Mutating a nanobody against the PH domain of secG

A leucine on one strand of the target met the starting nanobody in two ways, through nonpolar packing and through a backbone hydrogen bond. Around it lay other hydrophobic strand residues, with charged side chains on nearby loops. The target was the PH domain of secG, an ankyrin repeat, PH and SEC7 domain containing protein from Dictyostelium discoideum. All structures and binding effects described here were computed, not measured.

Target sequence: HVEKKGWLTKQGGRIKTWKKRWFILTANCLLYYKTPQDHEPCGIIPLENVVVTIDPQKKFCFMLHSSQEQMKACKLNSDGTLVQANHAAYFIAAANMAEMDSWVQSIKSNIH

Starting nanobody sequence: QVQLVESGGGLVQAGGSLRLSCAASGRTSSIVLMGWFRQAPGKEREFVAAILWAIGRTYYADSVKGRFTISRDNAKNTVYLQMNSLKPEDTAVYYCAARTFDNLGNIRGTENLYWGQGTQVTVSS

Residues are numbered sequentially along each chain, not by antibody convention. Every mutation was made in the binder, within its three binding loops, CDR1 to CDR3. Each trial was built on and compared with the reference, meaning the best design up to that point.

Trial 1. Thr110Asp placed a negative charge in CDR3, where the threonine had no lasting contact with the target. Predicted binding was far weaker, and the starting design remained the reference. The variant could not be placed reliably on the target, a result that the contacts did not explain.

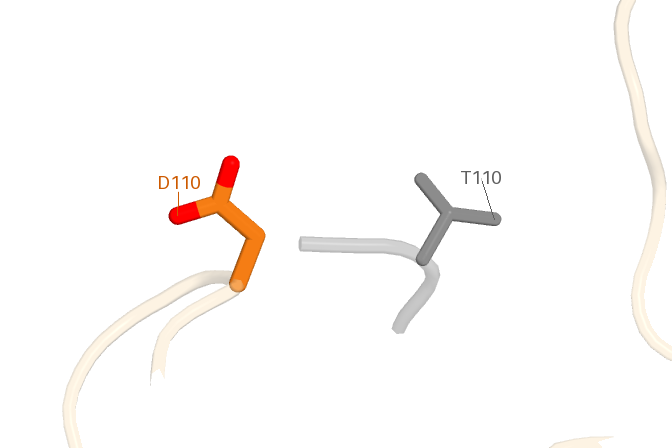
Thr110Asp overlaid on the earlier pose, with the old side chain gray and the new one orange; target residues, blue in other close-ups, are too distant to appear. Throughout, dashed lines are the polar contacts of just the one model drawn; some don't hold up in repeat predictions, and the text doesn't count them.

Trial 2. Leu33Trp enlarged a CDR1 residue that only grazed target Leu82. The calculation strongly disfavored it. No dependable complex emerged, possibly because the indole ring needed more room than was available beside the target strand.

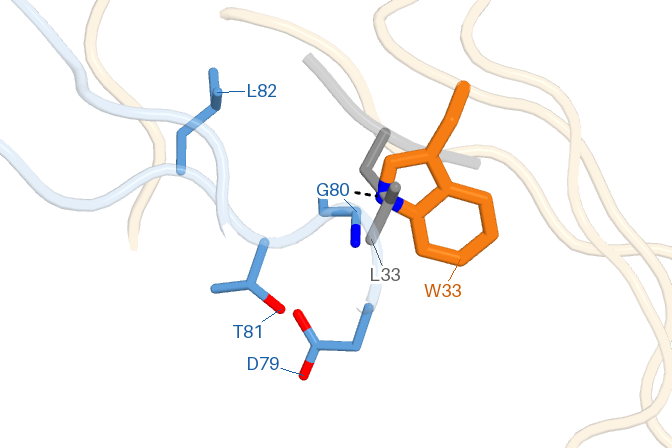
Leu33Trp beside target Asp79, Gly80, Thr81 and Leu82.

Trial 3. Leu52Trp replaced the CDR2 leucine that rested against target Pro41. This mutation was predicted to be severely damaging. The binder had no clear orientation on the target, suggesting that a space suited to leucine could not take a large, rigid ring.

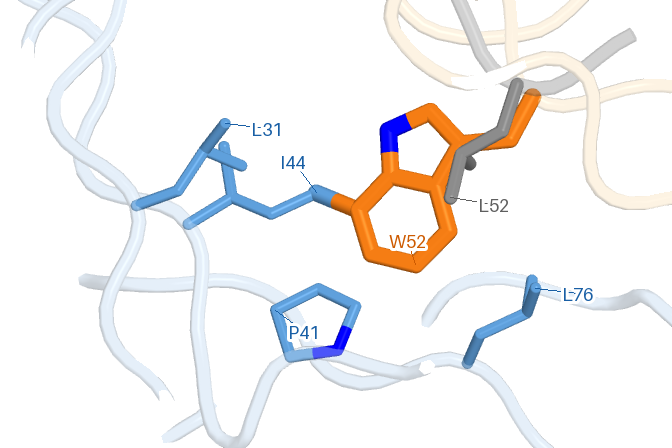
Leu52Trp among target Leu31, Pro41, Ile44 and Leu76.

Trial 4. Asn106Ser and Thr110Asp were combined in CDR3. Asn106 had hydrogen-bonded to target Thr81 and the backbone of target Asp79, while Thr110 had no steady partner. The pair was favored by the calculation and became the reference. Ser106 only brushed target Gly80 and Thr81, Asp110 made no lasting contact, and binder Leu33 now packed against target Leu82. Since Thr110Asp alone had fared badly, the serine appeared to make the difference, perhaps because a shorter side chain let the loops settle more comfortably.

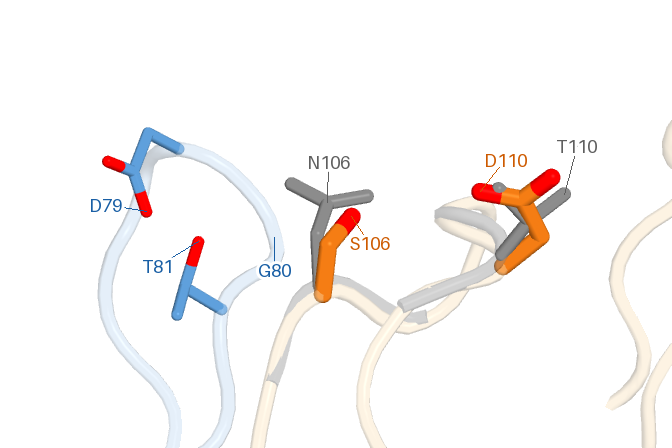
Asn106Ser and Thr110Asp, with target Asp79, Gly80 and Thr81.

Trial 5. Leu52Val shortened the side chain lying on target Pro41, and Gly105Phe added a ring where the CDR3 backbone hydrogen-bonded to that of target Leu82. The variant was expected to be a much weaker binder. It gave no reliable complex. Lost packing, crowding of the paired backbones, or both could have been responsible.

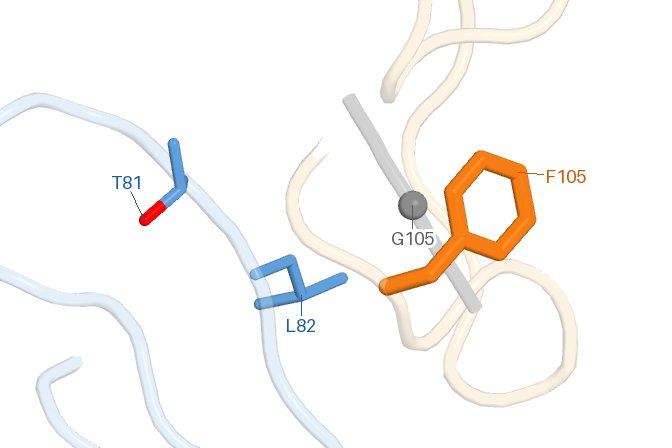
Gly105Phe next to target Thr81 and Leu82.

Trial 6. Tyr59Lys changed a CDR2 residue that packed against and hydrogen-bonded to target Glu40, while Asp102Trp changed the CDR3 residue salt-bridged to target Lys72. Together they were computed to be highly unfavorable. Lys59 formed a salt bridge with target Glu40, but Trp102 found no steady partner. The new ion pair apparently could not repay the loss of the old one and of the tyrosine contacts.

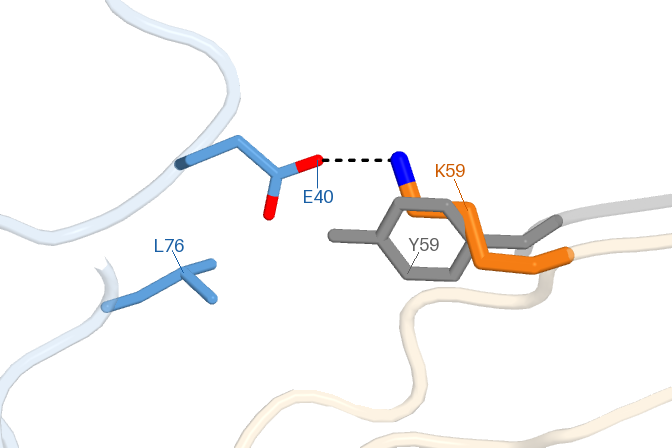
Tyr59Lys with target Glu40 and Leu76.

Trial 7. Val32Ile lengthened a CDR1 side chain packed against target Leu82, and Ser106Asn restored asparagine where serine skimmed target Gly80 and Thr81. Predicted binding was much weaker, with no trustworthy arrangement of the two proteins. Both mutations added bulk near the same target strand, so either might have crowded it.

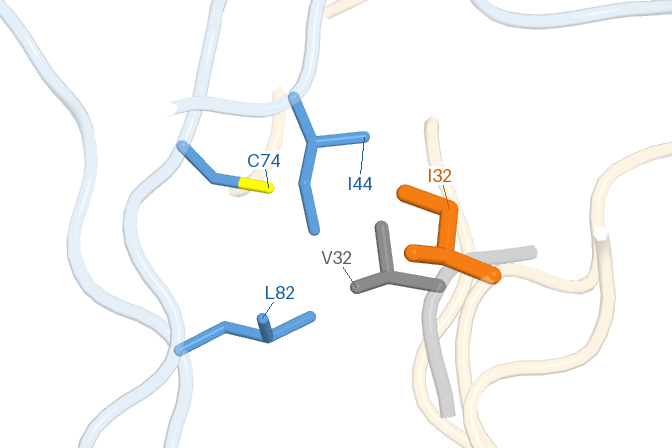
Val32Ile near target Ile44, Cys74 and Leu82.

Trial 8. Asp102Tyr replaced the charged partner of target Lys72, and Gly105Ala added a methyl group at the backbone pairing with target Leu82. The combination was strongly disfavored by the calculation. Ala105 kept the hydrogen bond and Tyr102 packed against target Lys72, but the salt bridge was gone, and binder Arg57 lost its packing with target His39. The cost could have come from the missing charge or from strain at the former glycine.

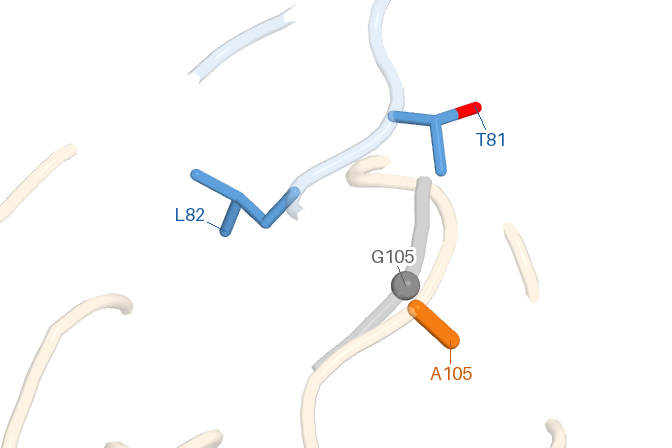
Gly105Ala alongside target Thr81 and Leu82.

Trial 9. Leu33Ser and Ala54Ser put hydroxyl groups at two nonpolar contacts. Leu33 had touched target Leu82, and Ala54, in CDR2, had touched target Cys29 and Leu31. The pair was predicted to be very damaging. Ser33 had no stable contact, Ser54 retained only target Cys29, and the binder shifted position. Small polar side chains probably covered these hydrophobic surfaces poorly.

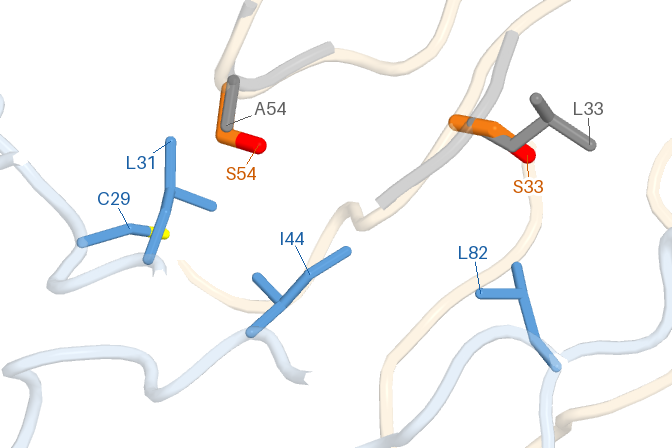
Ala54Ser and Leu33Ser with target Cys29, Leu31, Ile44 and Leu82.

Trial 10. Ile55Asp introduced a charge where CDR2 lay against target Leu31 and Pro41, and Gly105Met put a long side chain on the backbone partner of target Leu82. The result was computed to be very unfavorable, and no credible complex was found. Burying a carboxylate against nonpolar groups is generally costly, although the methionine could have been sufficient by itself.

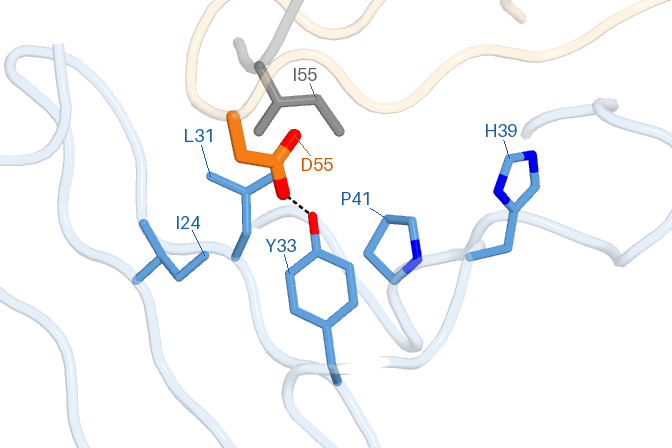
Ile55Asp among target Ile24, Leu31, Tyr33, His39 and Pro41.

Trial 11. Gly105Thr altered only the glycine whose backbone bonded to target Leu82. Predicted binding was far weaker, and the binder's placement became uncertain. Here the loss belonged to position 105 alone. Glycine fits tight spaces and adopts backbone angles that are difficult for a branched residue, and either property might have mattered.

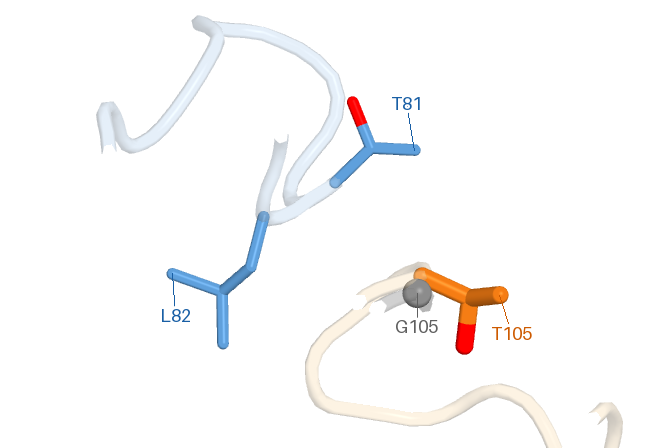
Gly105Thr beside target Thr81 and Leu82.

Trial 12. Ile107Leu moved the branch point of a CDR3 residue that packed against target Leu76 and Leu82 and shared a backbone hydrogen bond with target Gly80. It was predicted to be tolerated, with essentially no change, and the reference kept isoleucine. Leu107 preserved these contacts and added packing with target Gly80, while binder Ile55 lost touch with target Pro41. Either isomer seemed able to cover this hydrophobic patch.

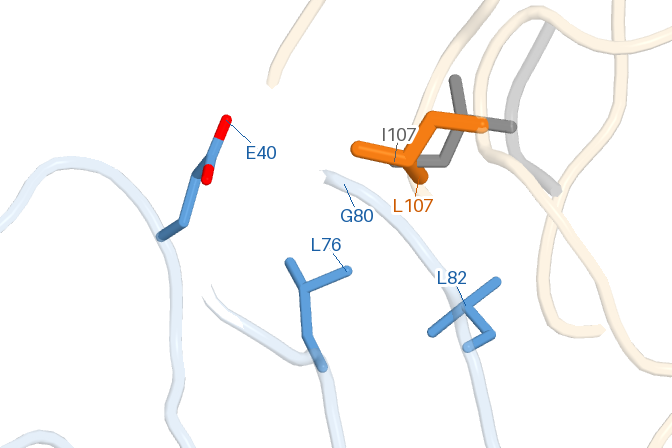
Ile107Leu with target Glu40, Leu76, Gly80 and Leu82.

Trial 13. Ser29Pro replaced a CDR1 serine hydrogen-bonded to target Glu48, and Ser106Ala removed a hydroxyl from the residue grazing target Gly80 and Thr81. The variant was expected to be a stronger binder, and both mutations entered the reference. Pro29 made only slight contact with target Glu48, and Ala106 kept the same light contacts as serine. These contacts did not explain the gain. Proline may have stiffened CDR1, but its effect was not isolated.

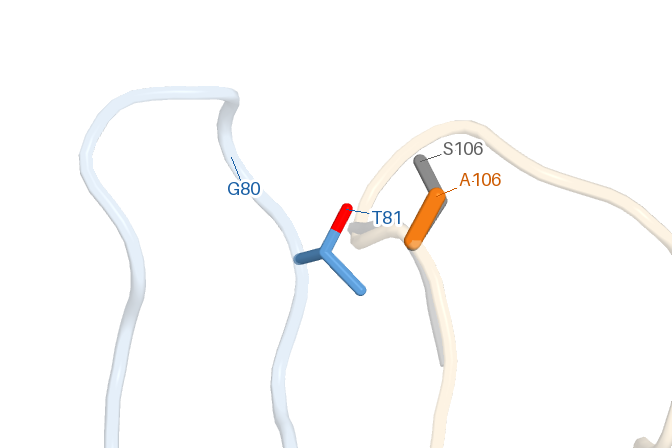
Ser106Ala next to target Gly80 and Thr81.

Trial 14. Ile55Val trimmed the side chain touching target Leu31 and Pro41, and Ala106Ser returned a hydroxyl to the light contact with target Gly80 and Thr81. Predicted binding was about the same, so neither was kept. Val55 reached target Leu31 but not Pro41, and Ser106 brushed the same neighbors as before. Unless the two effects canceled, the extra reach of isoleucine and the choice between alanine and serine both mattered little.

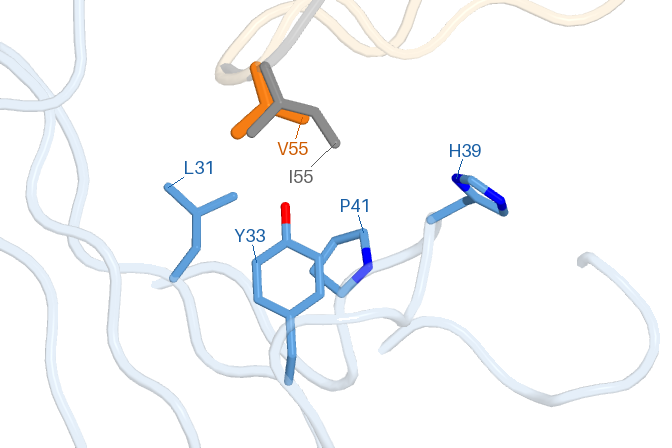
Ile55Val near target Leu31, Tyr33, His39 and Pro41.

Trial 15. Pro29Asn changed the residue skimming target Glu48, and Leu104Val shortened a CDR3 side chain nestled against target Cys74, Leu82, Val83 and Gln84. The pair was disfavored by the calculation. Asn29 lightly touched target Asn28 and Glu48, and Val104 kept only target Leu82 and Val83. Elsewhere in the binder, Leu33 lost its packing with target Leu82, Phe101 gained a backbone hydrogen bond to target Gln84, and Ile107 gained packing with target Gly80. The shorter reach of valine was a plausible cause, as was the removal of proline.

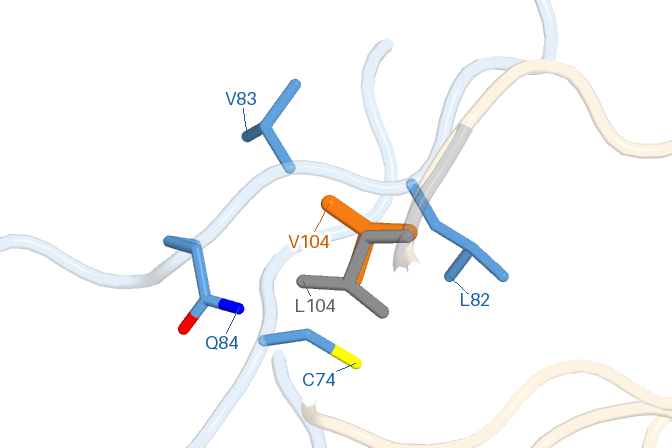
Leu104Val among target Cys74, Leu82, Val83 and Gln84.

Trial 16. Arg57Tyr exchanged a CDR2 arginine that packed against target His39 and Glu40. The mutation was predicted to be advantageous and was carried into the reference. Tyr57 lay against the same two residues, although binder Ile55 lost contact with target Pro41 and binder Phe101 with target Lys72. The arginine's initial salt bridge to target Glu40 had already lapsed, so a ring may have supplied the remaining packing with less flexibility to surrender.

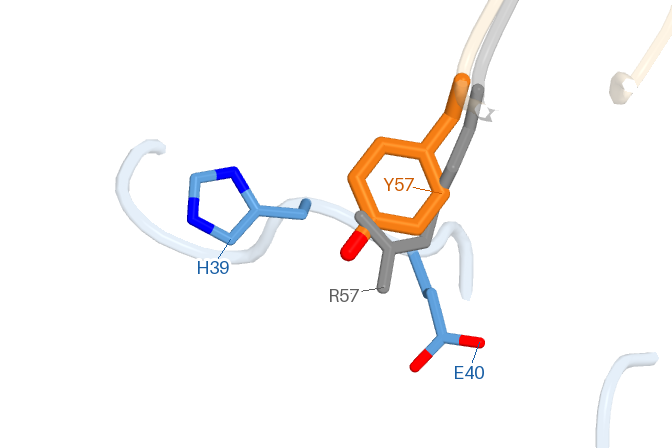
Arg57Tyr beside target His39 and Glu40.

Trial 17. Tyr59Phe removed the hydroxyl from the ring that packed against and hydrogen-bonded to target Glu40, and Gly105Ala changed the backbone partner of target Leu82. The pair was computed to be strongly unfavorable. No dependable complex resulted. Because the glycine changed too, the value of the hydroxyl could not be judged separately.

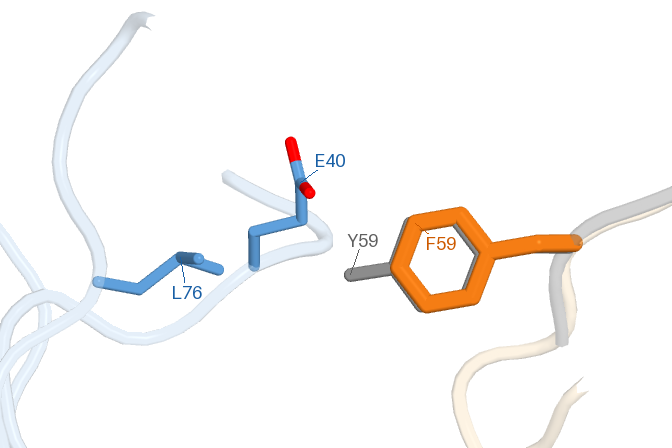
Tyr59Phe overlaid on the earlier pose, with target Glu40 and Leu76.

Trial 18. Gly105Leu added bulk at the backbone bond to target Leu82, while Ile107Val shortened the residue that covered target Leu76 and Leu82 and bonded to target Gly80. This variant was expected to be a far weaker binder, and its position on the target was unresolved. Losing the glycine was the likelier cause, given trial 11, though reduced packing may have contributed.

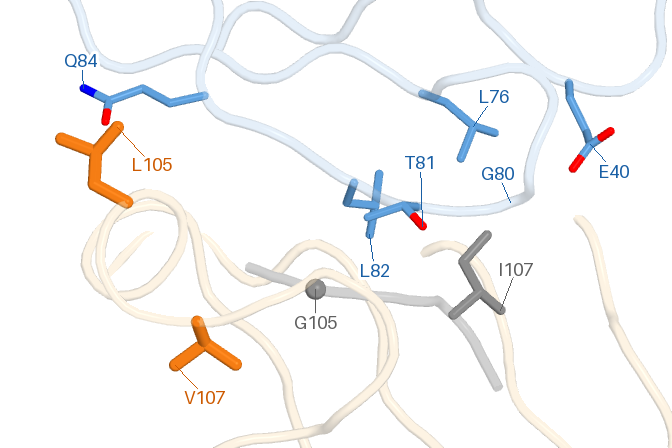
Ile107Val and Gly105Leu overlaid on the earlier pose, with target residues including Leu76, Gly80 and Leu82.

Trial 19. Leu104Ser replaced the leucine set against target Cys74, Leu82, Val83 and Gln84, and Gly105Val replaced the adjacent glycine bonded to target Leu82. The calculation heavily disfavored the pair and gave no reliable placement. The mutations probably removed hydrophobic packing and disturbed the backbone pairing, in unknown proportions.

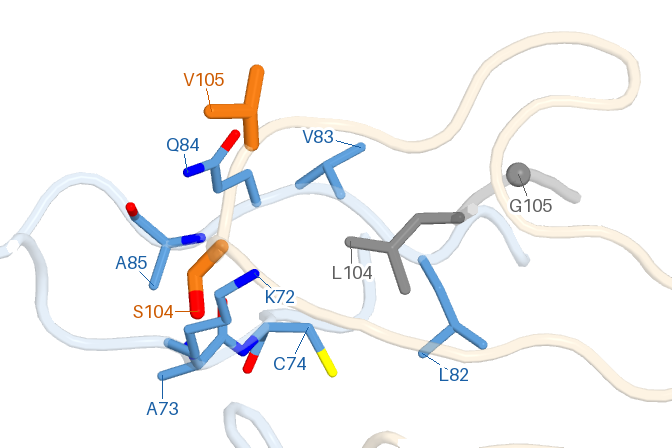
Leu104Ser and Gly105Val overlaid on the earlier pose, with target residues including Cys74, Leu82, Val83 and Gln84.

The best design overall came from trial 16 and carried Ser29Pro, Arg57Tyr, Asn106Ala and Thr110Asp. Its predicted binding was far stronger than that of the starting nanobody, and its interface was modeled with confidence.

Final nanobody sequence: QVQLVESGGGLVQAGGSLRLSCAASGRTPSIVLMGWFRQAPGKEREFVAAILWAIGYTYYADSVKGRFTISRDNAKNTVYLQMNSLKPEDTAVYYCAARTFDNLGAIRGDENLYWGQGTQVTVSS

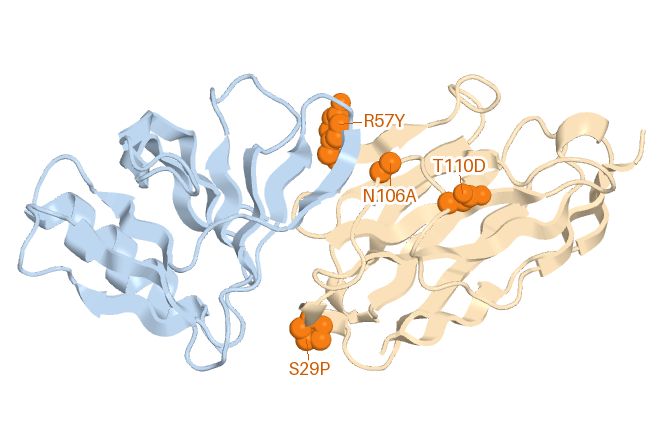
The final complex, with the target pale blue, the binder pale orange and the side chains that differ from the start as orange spheres.

Against this target, the predictions favored a CDR3 that paired its backbone with the target strand, joining binder Gly105 to target Leu82 and binder residue 107 to target Gly80, with a small alanine or serine at 106. Hydrophobic binder residues surrounded target Leu82: Val32, Leu33, Leu104 and either isoleucine or leucine at 107. Binder Phe101, which was never mutated, covered target Ile44, Pro46, Ala73 and Cys74, and binder Asp102 supplied a negative charge for target Lys72.

In CDR2, the favored designs set modest nonpolar side chains (Leu52, Ala54 and isoleucine or valine at 55) against target Cys29, Leu31 and Pro41, and tyrosines at 57 and 59 against the target loop bearing His39 and Glu40. The predictions argued against tryptophan at binder positions 33 or 52, and against replacing Gly105, since every variant lacking it fared far worse. Polar replacements at the hydrophobic contacts and aromatic replacements of binder Asp102 were also disfavored, though only paired mutations tested them.